# Refining a minibinder against tRNA pseudouridine synthase B

The target is tRNA pseudouridine synthase B from Bacteroides thetaiotaomicron.

Target sequence: MNFKKGEVLFFNKPLGWTSFKVVGHVRYHICRRIGVKKLKVGHAGTLDPLATGVMILCTGKATKRIEEFQYHTKEYVATLRLGATTPSYDLEHEIDATYPTGHITRELVEETLTHFLGAIEQVPPAFSACMVDGKRAYELARKGEEVELKAKQLVIDEIELLECRLDDPEPTIRIRVVCSKGTYIRALARDIGEALQSGAHLTELIRTRVGDVRLEDCLDPEHFKEWIDRQEIENDEDNN

Starting binder sequence: SLREIVARLRRDIRRDQALIAQLRRDFAGGDWTEQERRDYRAEMARYQRQLRIDQANLAIAIALLAEELAQ

Computed backbone of the complex, before any changes:
Amino acid sequence: MNFKKGEVLFFNKPLGWTSFKVVGHVRYHICRRIGVKKLKVGHAGTLDPLATGVMILCTGKATKRIEEFQYHTKEYVATLRLGATTPSYDLEHEIDATYPTGHITRELVEETLTHFLGAIEQVPPAFSACMVDGKRAYELARKGEEVELKAKQLVIDEIELLECRLDDPEPTIRIRVVCSKGTYIRALARDIGEALQSGAHLTELIRTRVGDVRLEDCLDPEHFKEWIDRQEIENDEDNN
Amino acid sequence: SLREIVARLRRDIRRDQALIAQLRRDFAGGDWTEQERRDYRAEMARYQRQLRIDQANLAIAIALLAEELAQ
């Protein structure tokens, strides 16, 4: 392996790590293994701290290929809690509103999901109102900020219902989504909840594929030192 | 209740601040690509805006609670 000439590595991001922590951790251990103070290492697509899954890293001269990987199709497995929302539409925040779920059937879920296939418009999930005495606090909090989020066109190539637990006091669905870059699964969860005449947020998100790279091809960052210590390191003419 | 909303907002603010601090630590001192610097700025802006919203909502919730208790 030659990290300065460039390598492309595949990682399974641990829950709770930022994408930058993965890059920093990997860079640190590469630099120690090859005896250098600095090395370019970059990633080809951010994952939220509460997401896990496929993360592609490029080293050295391979960092010029990062944009190439960013355009690959992504696959996710997401678990949505129905009947409740959070400000972030995931577990970064606490539930701020609840909604009825008694009308939701498996058939309604399956029908609703078909409306998200193909070219859709999605408003990014950057911010949600916090409910204080209805919508009053949201209106006041926005008064001093000029923030407008415009819908973006995205392509959802596949959406499949994997599991449906509607008789639970906390109903959930699990879905598989194949989509273009820039798709926010948190926003998809929001929009599915609204389309069900209810609410939803993510309780689990896994990026299971980027292009042809799957979870089984991925290294564990927490055991990366042991892995890199077993690798044969090439010295180019410039290393000496 | 307003008391429960105030308590939740205080917890959310602590989470916002912890996420900002974590992101700042994880980004510190790295040799990042331009795309990664853009991603960092966007993600930081998201958390900072959420913190501002949560802080404003907390101030409103405290004021509403004070009005309720005065009645």
């Amino acid at each position: 392996m030659n990290f300065k000439k460039g390598e492309v590595l595949f990682f399974n991001k641990p829950l709770g790590w930022t994408s930058f922590k993965v890059v920093g951790h990997v860079r640190y251990h590469i630099c120690r293994r090859i005896g250098v103070k600095k090395l370019k290492v970059g990633h080809a697509g951010t994952l939220d701290p509460l997401a896990t899954g496929v993360m592609i890293l490029c080293t050295g001269k391979a960092t010029k290929r990062i944009e190439e990987f960013q355009y690959h199709t992504k696959e996710y497995v997401a678990t949505l809690r129905l009947g409740a929302t959070t400000p972030s539409y995931d577990l970064e925040h606490e539930i701020d509103a609840t909604y009825p779920t008694g009308h939701i059937t498996r058939e309604l879920v399956e029908e609703t999901l078909t409306h998200f296939l193909g070219a859709i418009e999605q408003v990014p999930p950057a911010f949600s109102a916090c409910m204080v005495d209805g919508k009053r606090a949201y209106e006041l909090a926005r008064k001093g900020e000029e923030v407008e989020l415009k819908a973006k066109q995205l392509v959802i190539d596949e959406i499949e219902l994997l599991e449906c637990r509607l008789d639970d006091p906390e109903p959930t669905i699990r879905i598989r989504v194949v989509c273009s870059k820039g798709t926010y699964i948190r926003a998809l969860a929001r929009d599915i909840g609204e389309a069900l005449q209810s609410g939803a947020h993510l309780t689990e998100l896994i990026r299971t594929r980027v292009g042809d790279v799957r979870l089984e091809d991925c290294l564990d960052p927490e055991h990366f030192k042991e892995w890199i210590d077993r690798q044969e390191i090439e010295n180019d003419e410039d290393n000496n | 209740s307003l008391r429960e909303i105030v308590a939740r907002l205080r917890r959310d603010i602590r989470r916002d601040q912890a996420l900002i601090a974590q992101l700042r630590r994880d980004f510190a001192g790295g040799d990042w690509t331009e795309q990664e610097r853009r991603d960092y700025r966007a993600e930081m802006a998201r958390y900072q805006r959420q913190l501002r919203i949560d802080q404003a909502n907390l101030a409103i919730a405290i004021a509403l609670l004070a009005e309720e208790l005065a009645q």

All structures and outcomes here are computed predictions, untested by experiment.

## The far end of helix 2

Problem: Does the binder change N57S improve complementarity with the target?

Solution: No, predicted binding is about the same. N57, in helix 2, rests against target C130 and A137, whereas the shorter serine only brushes them. Nearby, binder I53 picks up target A129 and Y138, which may compensate. The starting design remains the incumbent, the best so far.

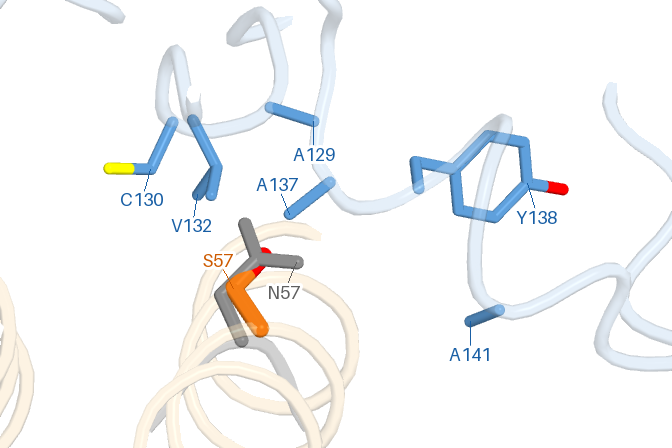
N57S near target C130, A137 and Y138, with the old side chain gray, the new one orange and target residues blue. Dashes in these pictures mark polar contacts in a single prediction; the discussion ignores those that don't recur across predictions.

Problem: I need a binder at least as good as the incumbent. Does the mutant with D39E, Y47L and N57M clear that bar?

Solution: Yes, it is predicted to match it. The longer E39 reaches a hydrogen bond with target H43, while L47 loses the tyrosine's hydrogen bond to target E92. M57 still meets target C130. Gain and loss may cancel, and the incumbent stays.

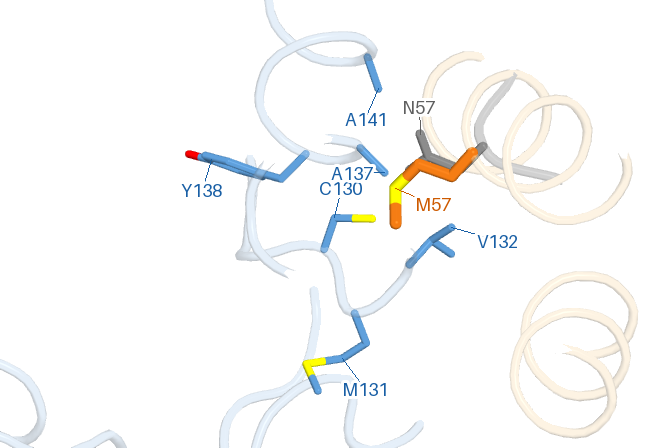
N57M among target C130, V132 and A137.

Problem: Could you advise me whether N57Q weakens or strengthens the binder's grip?

Solution: Neither, the modelled grip is essentially unchanged. Glutamine keeps target C130 and trades target A137 for V132 and A141. This position seems to tolerate varied lengths and polarities, and N57 is retained.

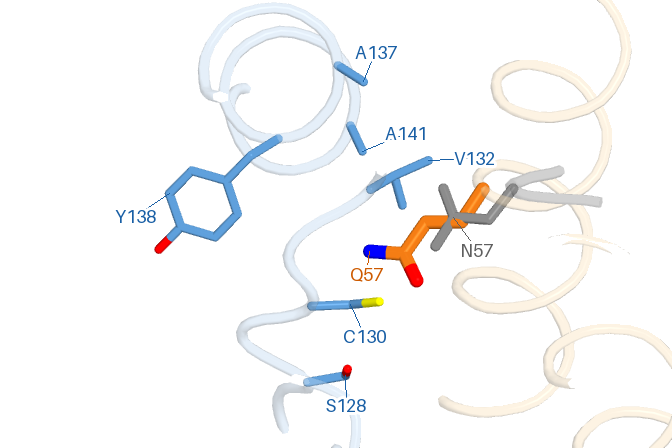
N57Q beside target C130, V132 and A141.

## Contacts along both helices

Problem: Can L23N be regarded as beneficial for engaging the target?

Solution: No, the prediction is that it is probably detrimental. L23, in helix 1, lies against target F20, which asparagine hardly reaches. A polar amide is likely a poorer partner for that aromatic ring, though binder Y47 also loses its hold on target E92. Leucine stays.

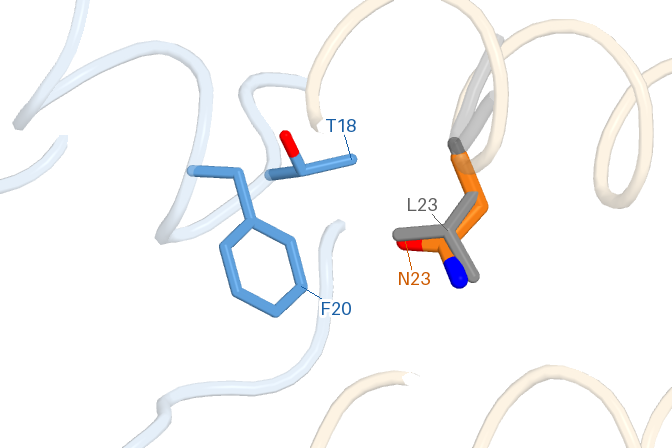
L23N next to target T18 and F20.

Problem: Should I expect R49M to leave binding intact, or change it?

Solution: Expect binding to stay intact. Like arginine, methionine at this helix 2 position leans on target F127, and it adds target G144. The aliphatic stretch of the side chain may matter more than its charge. The change is not adopted.

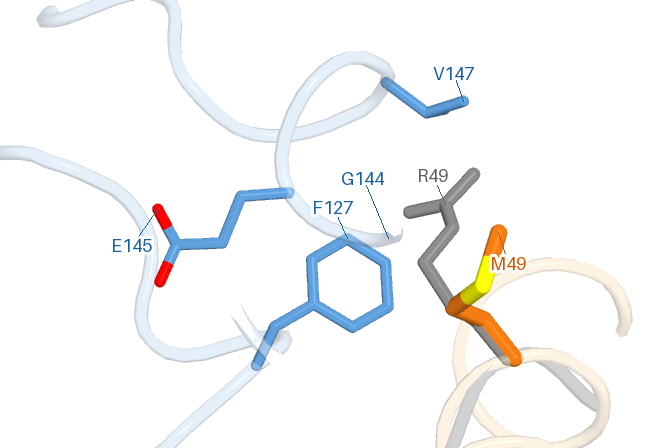
R49M with target F127 and G144.

Problem: Is binding worse or better with R8H, R15H and D16L together?

Solution: Far worse, by prediction. In the incumbent's helix 1, R8 lies along target E94 and D96, R15 forms a salt bridge with target E94, and D16 hydrogen-bonds to target H93. The mutant cannot be placed reliably, so its contacts are unknown. Mostly neutral histidines and a nonpolar leucine plausibly dismantle this polar network, but no single change can be blamed. All are discarded.

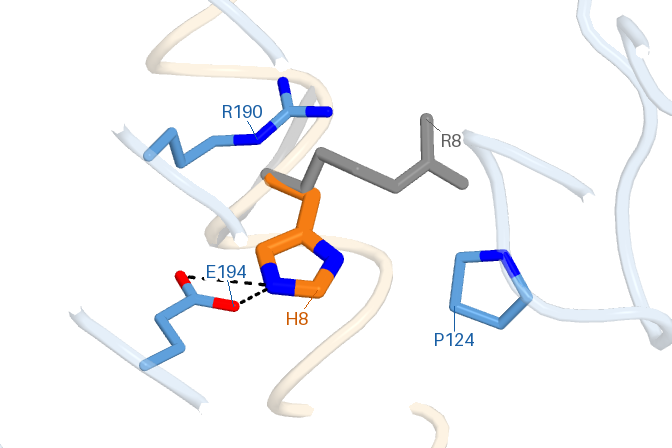
R8H, with the old binder overlaid on the new pose, near target P124, R190 and E194.

Problem: Does R46M make the interface more complementary?

Solution: No, predicted binding worsens. R46, in helix 2, forms salt bridges with target D48 and E92, despite sitting near the positive target R186. Methionine contacts target T46 instead, and the binder sits differently. The charge pairing probably helps position the binder, so R46 stays.

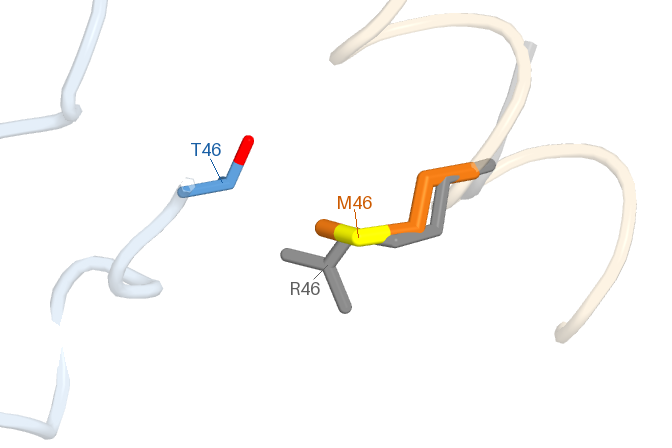
R46M beside target T46, with the old binder superimposed on the new pose.

## Helix 2 and the connecting loop

Problem: Does the mutant carrying N57V and A61L at least equal the incumbent?

Solution: Yes, their computed binding is about level. V57 shifts from target C130 and A137 to A137 and Y138. A61 has no steady partner, and leucine only grazes target M131, G134 and A137. The added nonpolar surface brings no evident benefit, and neither change is kept.

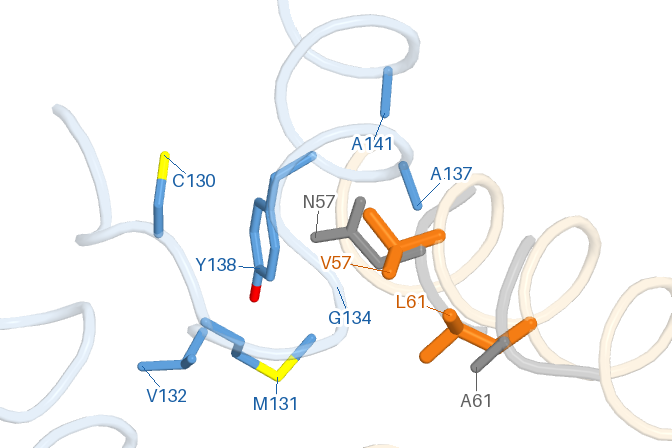
N57V and A61L near target M131, A137 and Y138.

Problem: Do T33A, A45Y and R52N weaken or strengthen the grip on the target?

Solution: Neither, the predicted grip holds about steady. Light contacts from binder T33 to target I66 and binder A45 to target F127 disappear, as does the salt bridge from binder R52 to target E145. None of the replacements finds a steady partner, so that bridge appears dispensable. The incumbent stands.

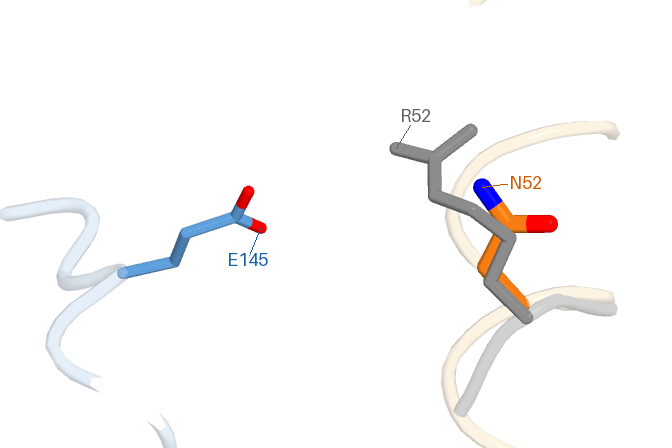
R52N with target E145.

Problem: Can E36M be considered beneficial for target engagement?

Solution: Yes, it is predicted to be beneficial. E36, early in helix 2, touches target G42 and H43 and hydrogen-bonds to the latter's backbone. Methionine gives up that bond, keeps both neighbors and adds target F20 and V23. A flexible nonpolar chain probably suits this hydrophobic patch better than a carboxylate, which is costly to bury. This mutant becomes the incumbent.

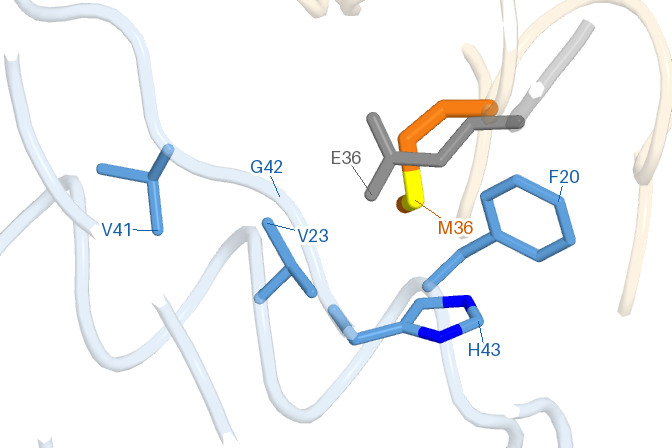
E36M among target F20, V23, G42 and H43.

Problem: Should I expect D26W with Q35L to preserve binding, or alter it?

Solution: Expect a large turn for the worse. Binder D26 hydrogen-bonds to target T18 and nestles against target F20 and K21, while binder Q35 only skims target Q70. No dependable binding arrangement emerges for the mutant. Replacing a small hydrogen-bonding residue with bulky tryptophan is a plausible cause, but that change is not tested alone. Both are dropped.

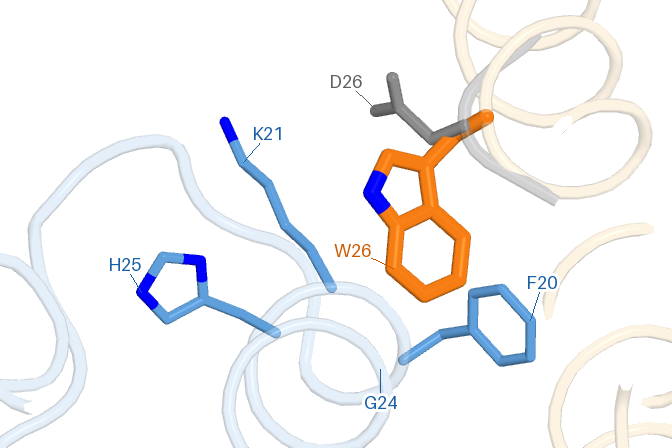
D26W near target F20, K21 and G24, with the old binder laid over the new pose.

Problem: Is binding worse or better with T33Y and R49K?

Solution: Slightly better, as modelled. In the binder's loop, T33 only brushes target V41 and G42, whereas the larger tyrosine settles against target K40 and G42. K49 keeps arginine's contact with target F127. Elsewhere, binder D31 gains a salt bridge to target K38, and binder D54 a hydrogen bond to target H93. The small gain cannot be assigned to either change, and both enter the incumbent.

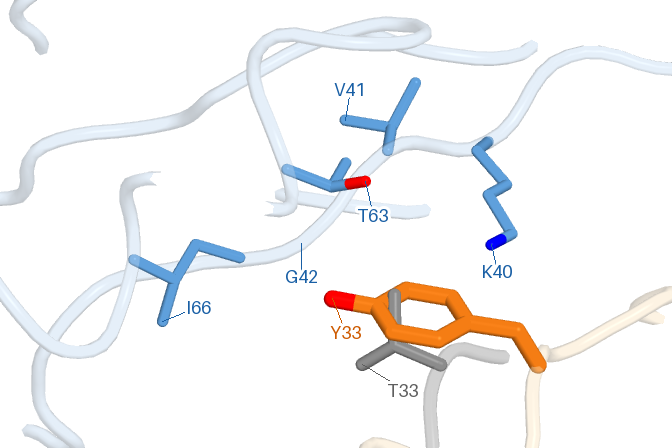
T33Y beside target K40, V41 and G42.

## Helix 1 and the loop

Problem: Do R11Y, R15L and W32I improve complementarity at the interface?

Solution: No, predicted binding becomes far worse. Binder R11 and R15 both form salt bridges with target E94, and binder W32 covers target F20, V23 and R27. The mutant's position on the target is too uncertain to assign contacts. Losing two positive charges, a broad aromatic surface, or both could explain the result. The incumbent is retained.

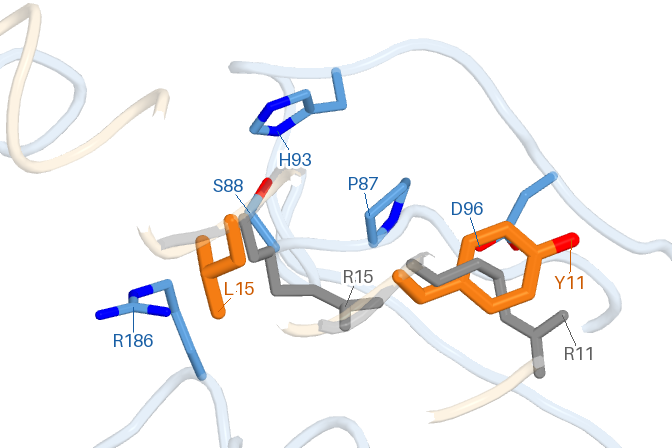
R15L and R11Y, with the old binder overlaid on the new pose, near target S88, H93 and D96.

## From the loop along helix 2

Problem: I need to do no worse than the incumbent. Does the mutant with Y33T, D39E and N57Q qualify?

Solution: Yes, it is a predicted match. T33 keeps only target K40 of the tyrosine's partners. E39 hydrogen-bonds to target H43 and T46, where aspartate makes only glancing contacts, and Q57 adds a bond to the backbone of target C130. Binder R15, however, exchanges its salt bridge for backbone hydrogen bonds. Extra hydrogen bonds need not pay, perhaps because they replace bonds to water. Nothing is carried forward.

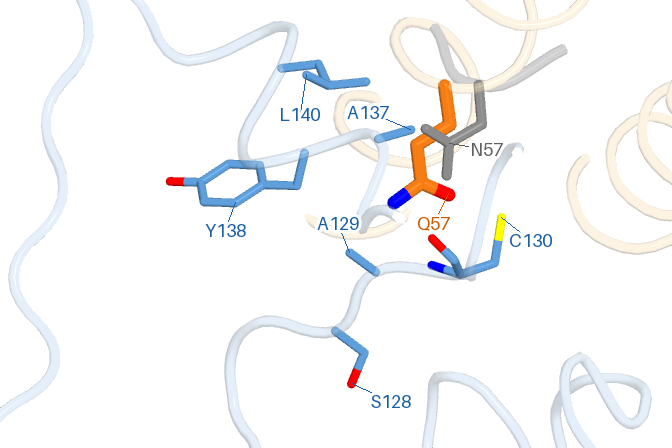
N57Q among target A129, C130 and A137.

Problem: Could you tell me whether Y33T, D39E and K49R loosen or tighten the grip?

Solution: Neither, the computed grip is much the same. T33 meets target T63 instead of K40 and G42, and E39 touches target F20 and hydrogen-bonds to target T46. R49 keeps target F127 and adds a salt bridge to target E145, while binder D31 loses its bridge to target K38. These exchanges may balance, and the incumbent stays.

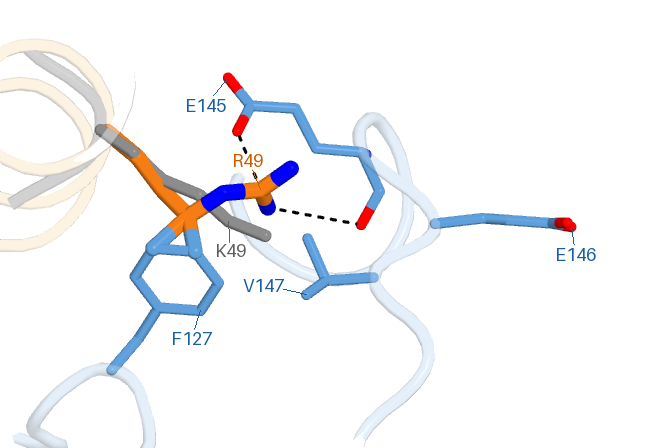
K49R with target F127, E145 and V147.

Problem: Can E43M, K49R and Q50Y together be regarded as beneficial?

Solution: Yes, they benefit predicted binding. Q50 contacts target H93 and F127, and tyrosine keeps both while adding target S88. M43, like the glutamate before it, makes only light contacts, but leaves no negative charge near target D48. R49 gives up lysine's contact with target F127 and merely skims target A126 and E146. Aromatic packing and reduced repulsion are both plausible contributors, though neither is isolated. All three changes join the incumbent.

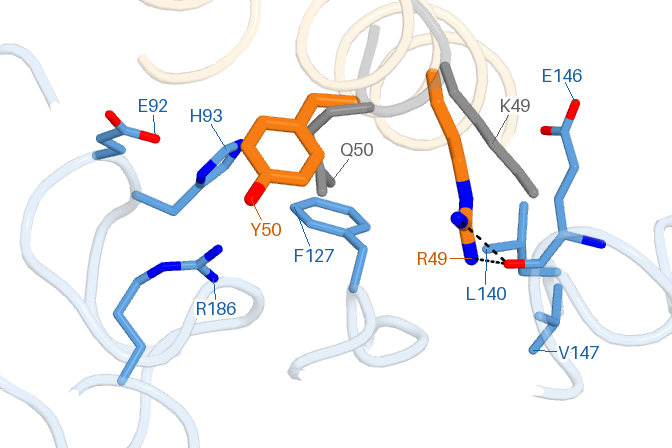
Q50Y and K49R near target H93, F127 and E146.

Problem: Should I expect Q35D to leave binding as it is, or change it?

Solution: Expect it to stay about as it is. Q35 grazes target H43 and Q70, and aspartate grazes only the latter. This position seems too peripheral for the added charge to matter, so Q35 remains.

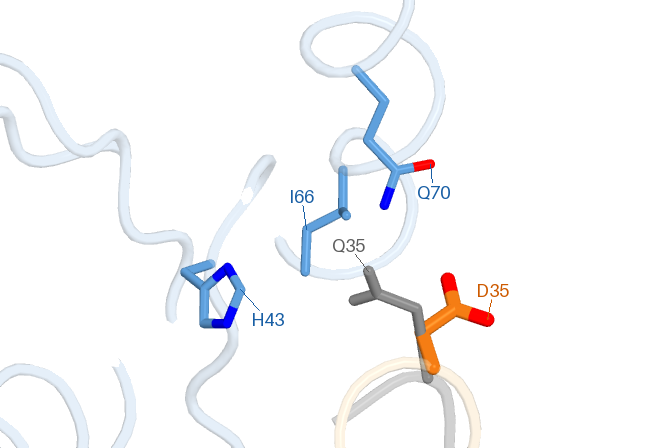
Q35D beside target H43, I66 and Q70.

## The whole interface

The best design carries T33Y, E36M, E43M and Q50Y, with position 49 back at arginine. It is predicted to bind far better than the starting design, with a confidently modelled interface.

Final binder sequence: SLREIVARLRRDIRRDQALIAQLRRDFAGGDWYEQMRRDYRAMMARYQRYLRIDQANLAIAIALLAEELAQ

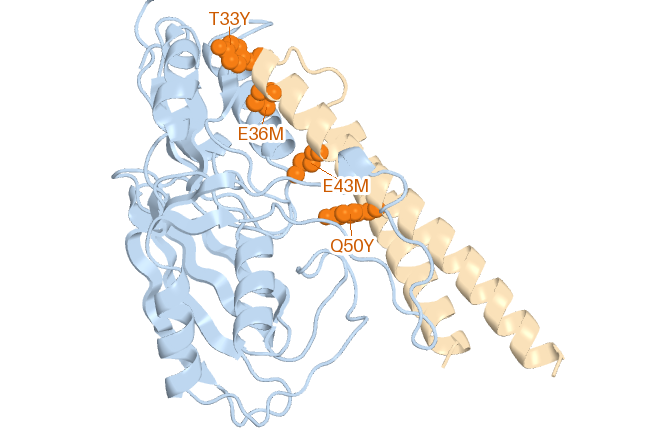
The final complex, with the target pale blue, the binder pale orange and side chains that differ from the start as orange spheres.

The predictions favor nonpolar cover around target F20 and V23, supplied by binder L23, F27, W32, M36 and Y40. Methionine at 36 has the clearest support, since it helps on its own. Binder Y50, against target S88, H93 and F127, is favored as part of a combination, as are M43 and, more weakly, Y33.

They also favor keeping the binder's charged anchors: R46 opposite target D48, arginines at 8, 11 and 15 around target E94, and aspartates at 16 and 26 for hydrogen bonds to target H93 and T18. Of these, only R46 is tested alone. Binder positions 39, 49, 52 and 57 appear tolerant of the side chains tried.

The predictions argue against replacing R46 with a nonpolar residue, against combinations that strip helix 1 of its charged anchors, and probably against a small polar residue at binder position 23.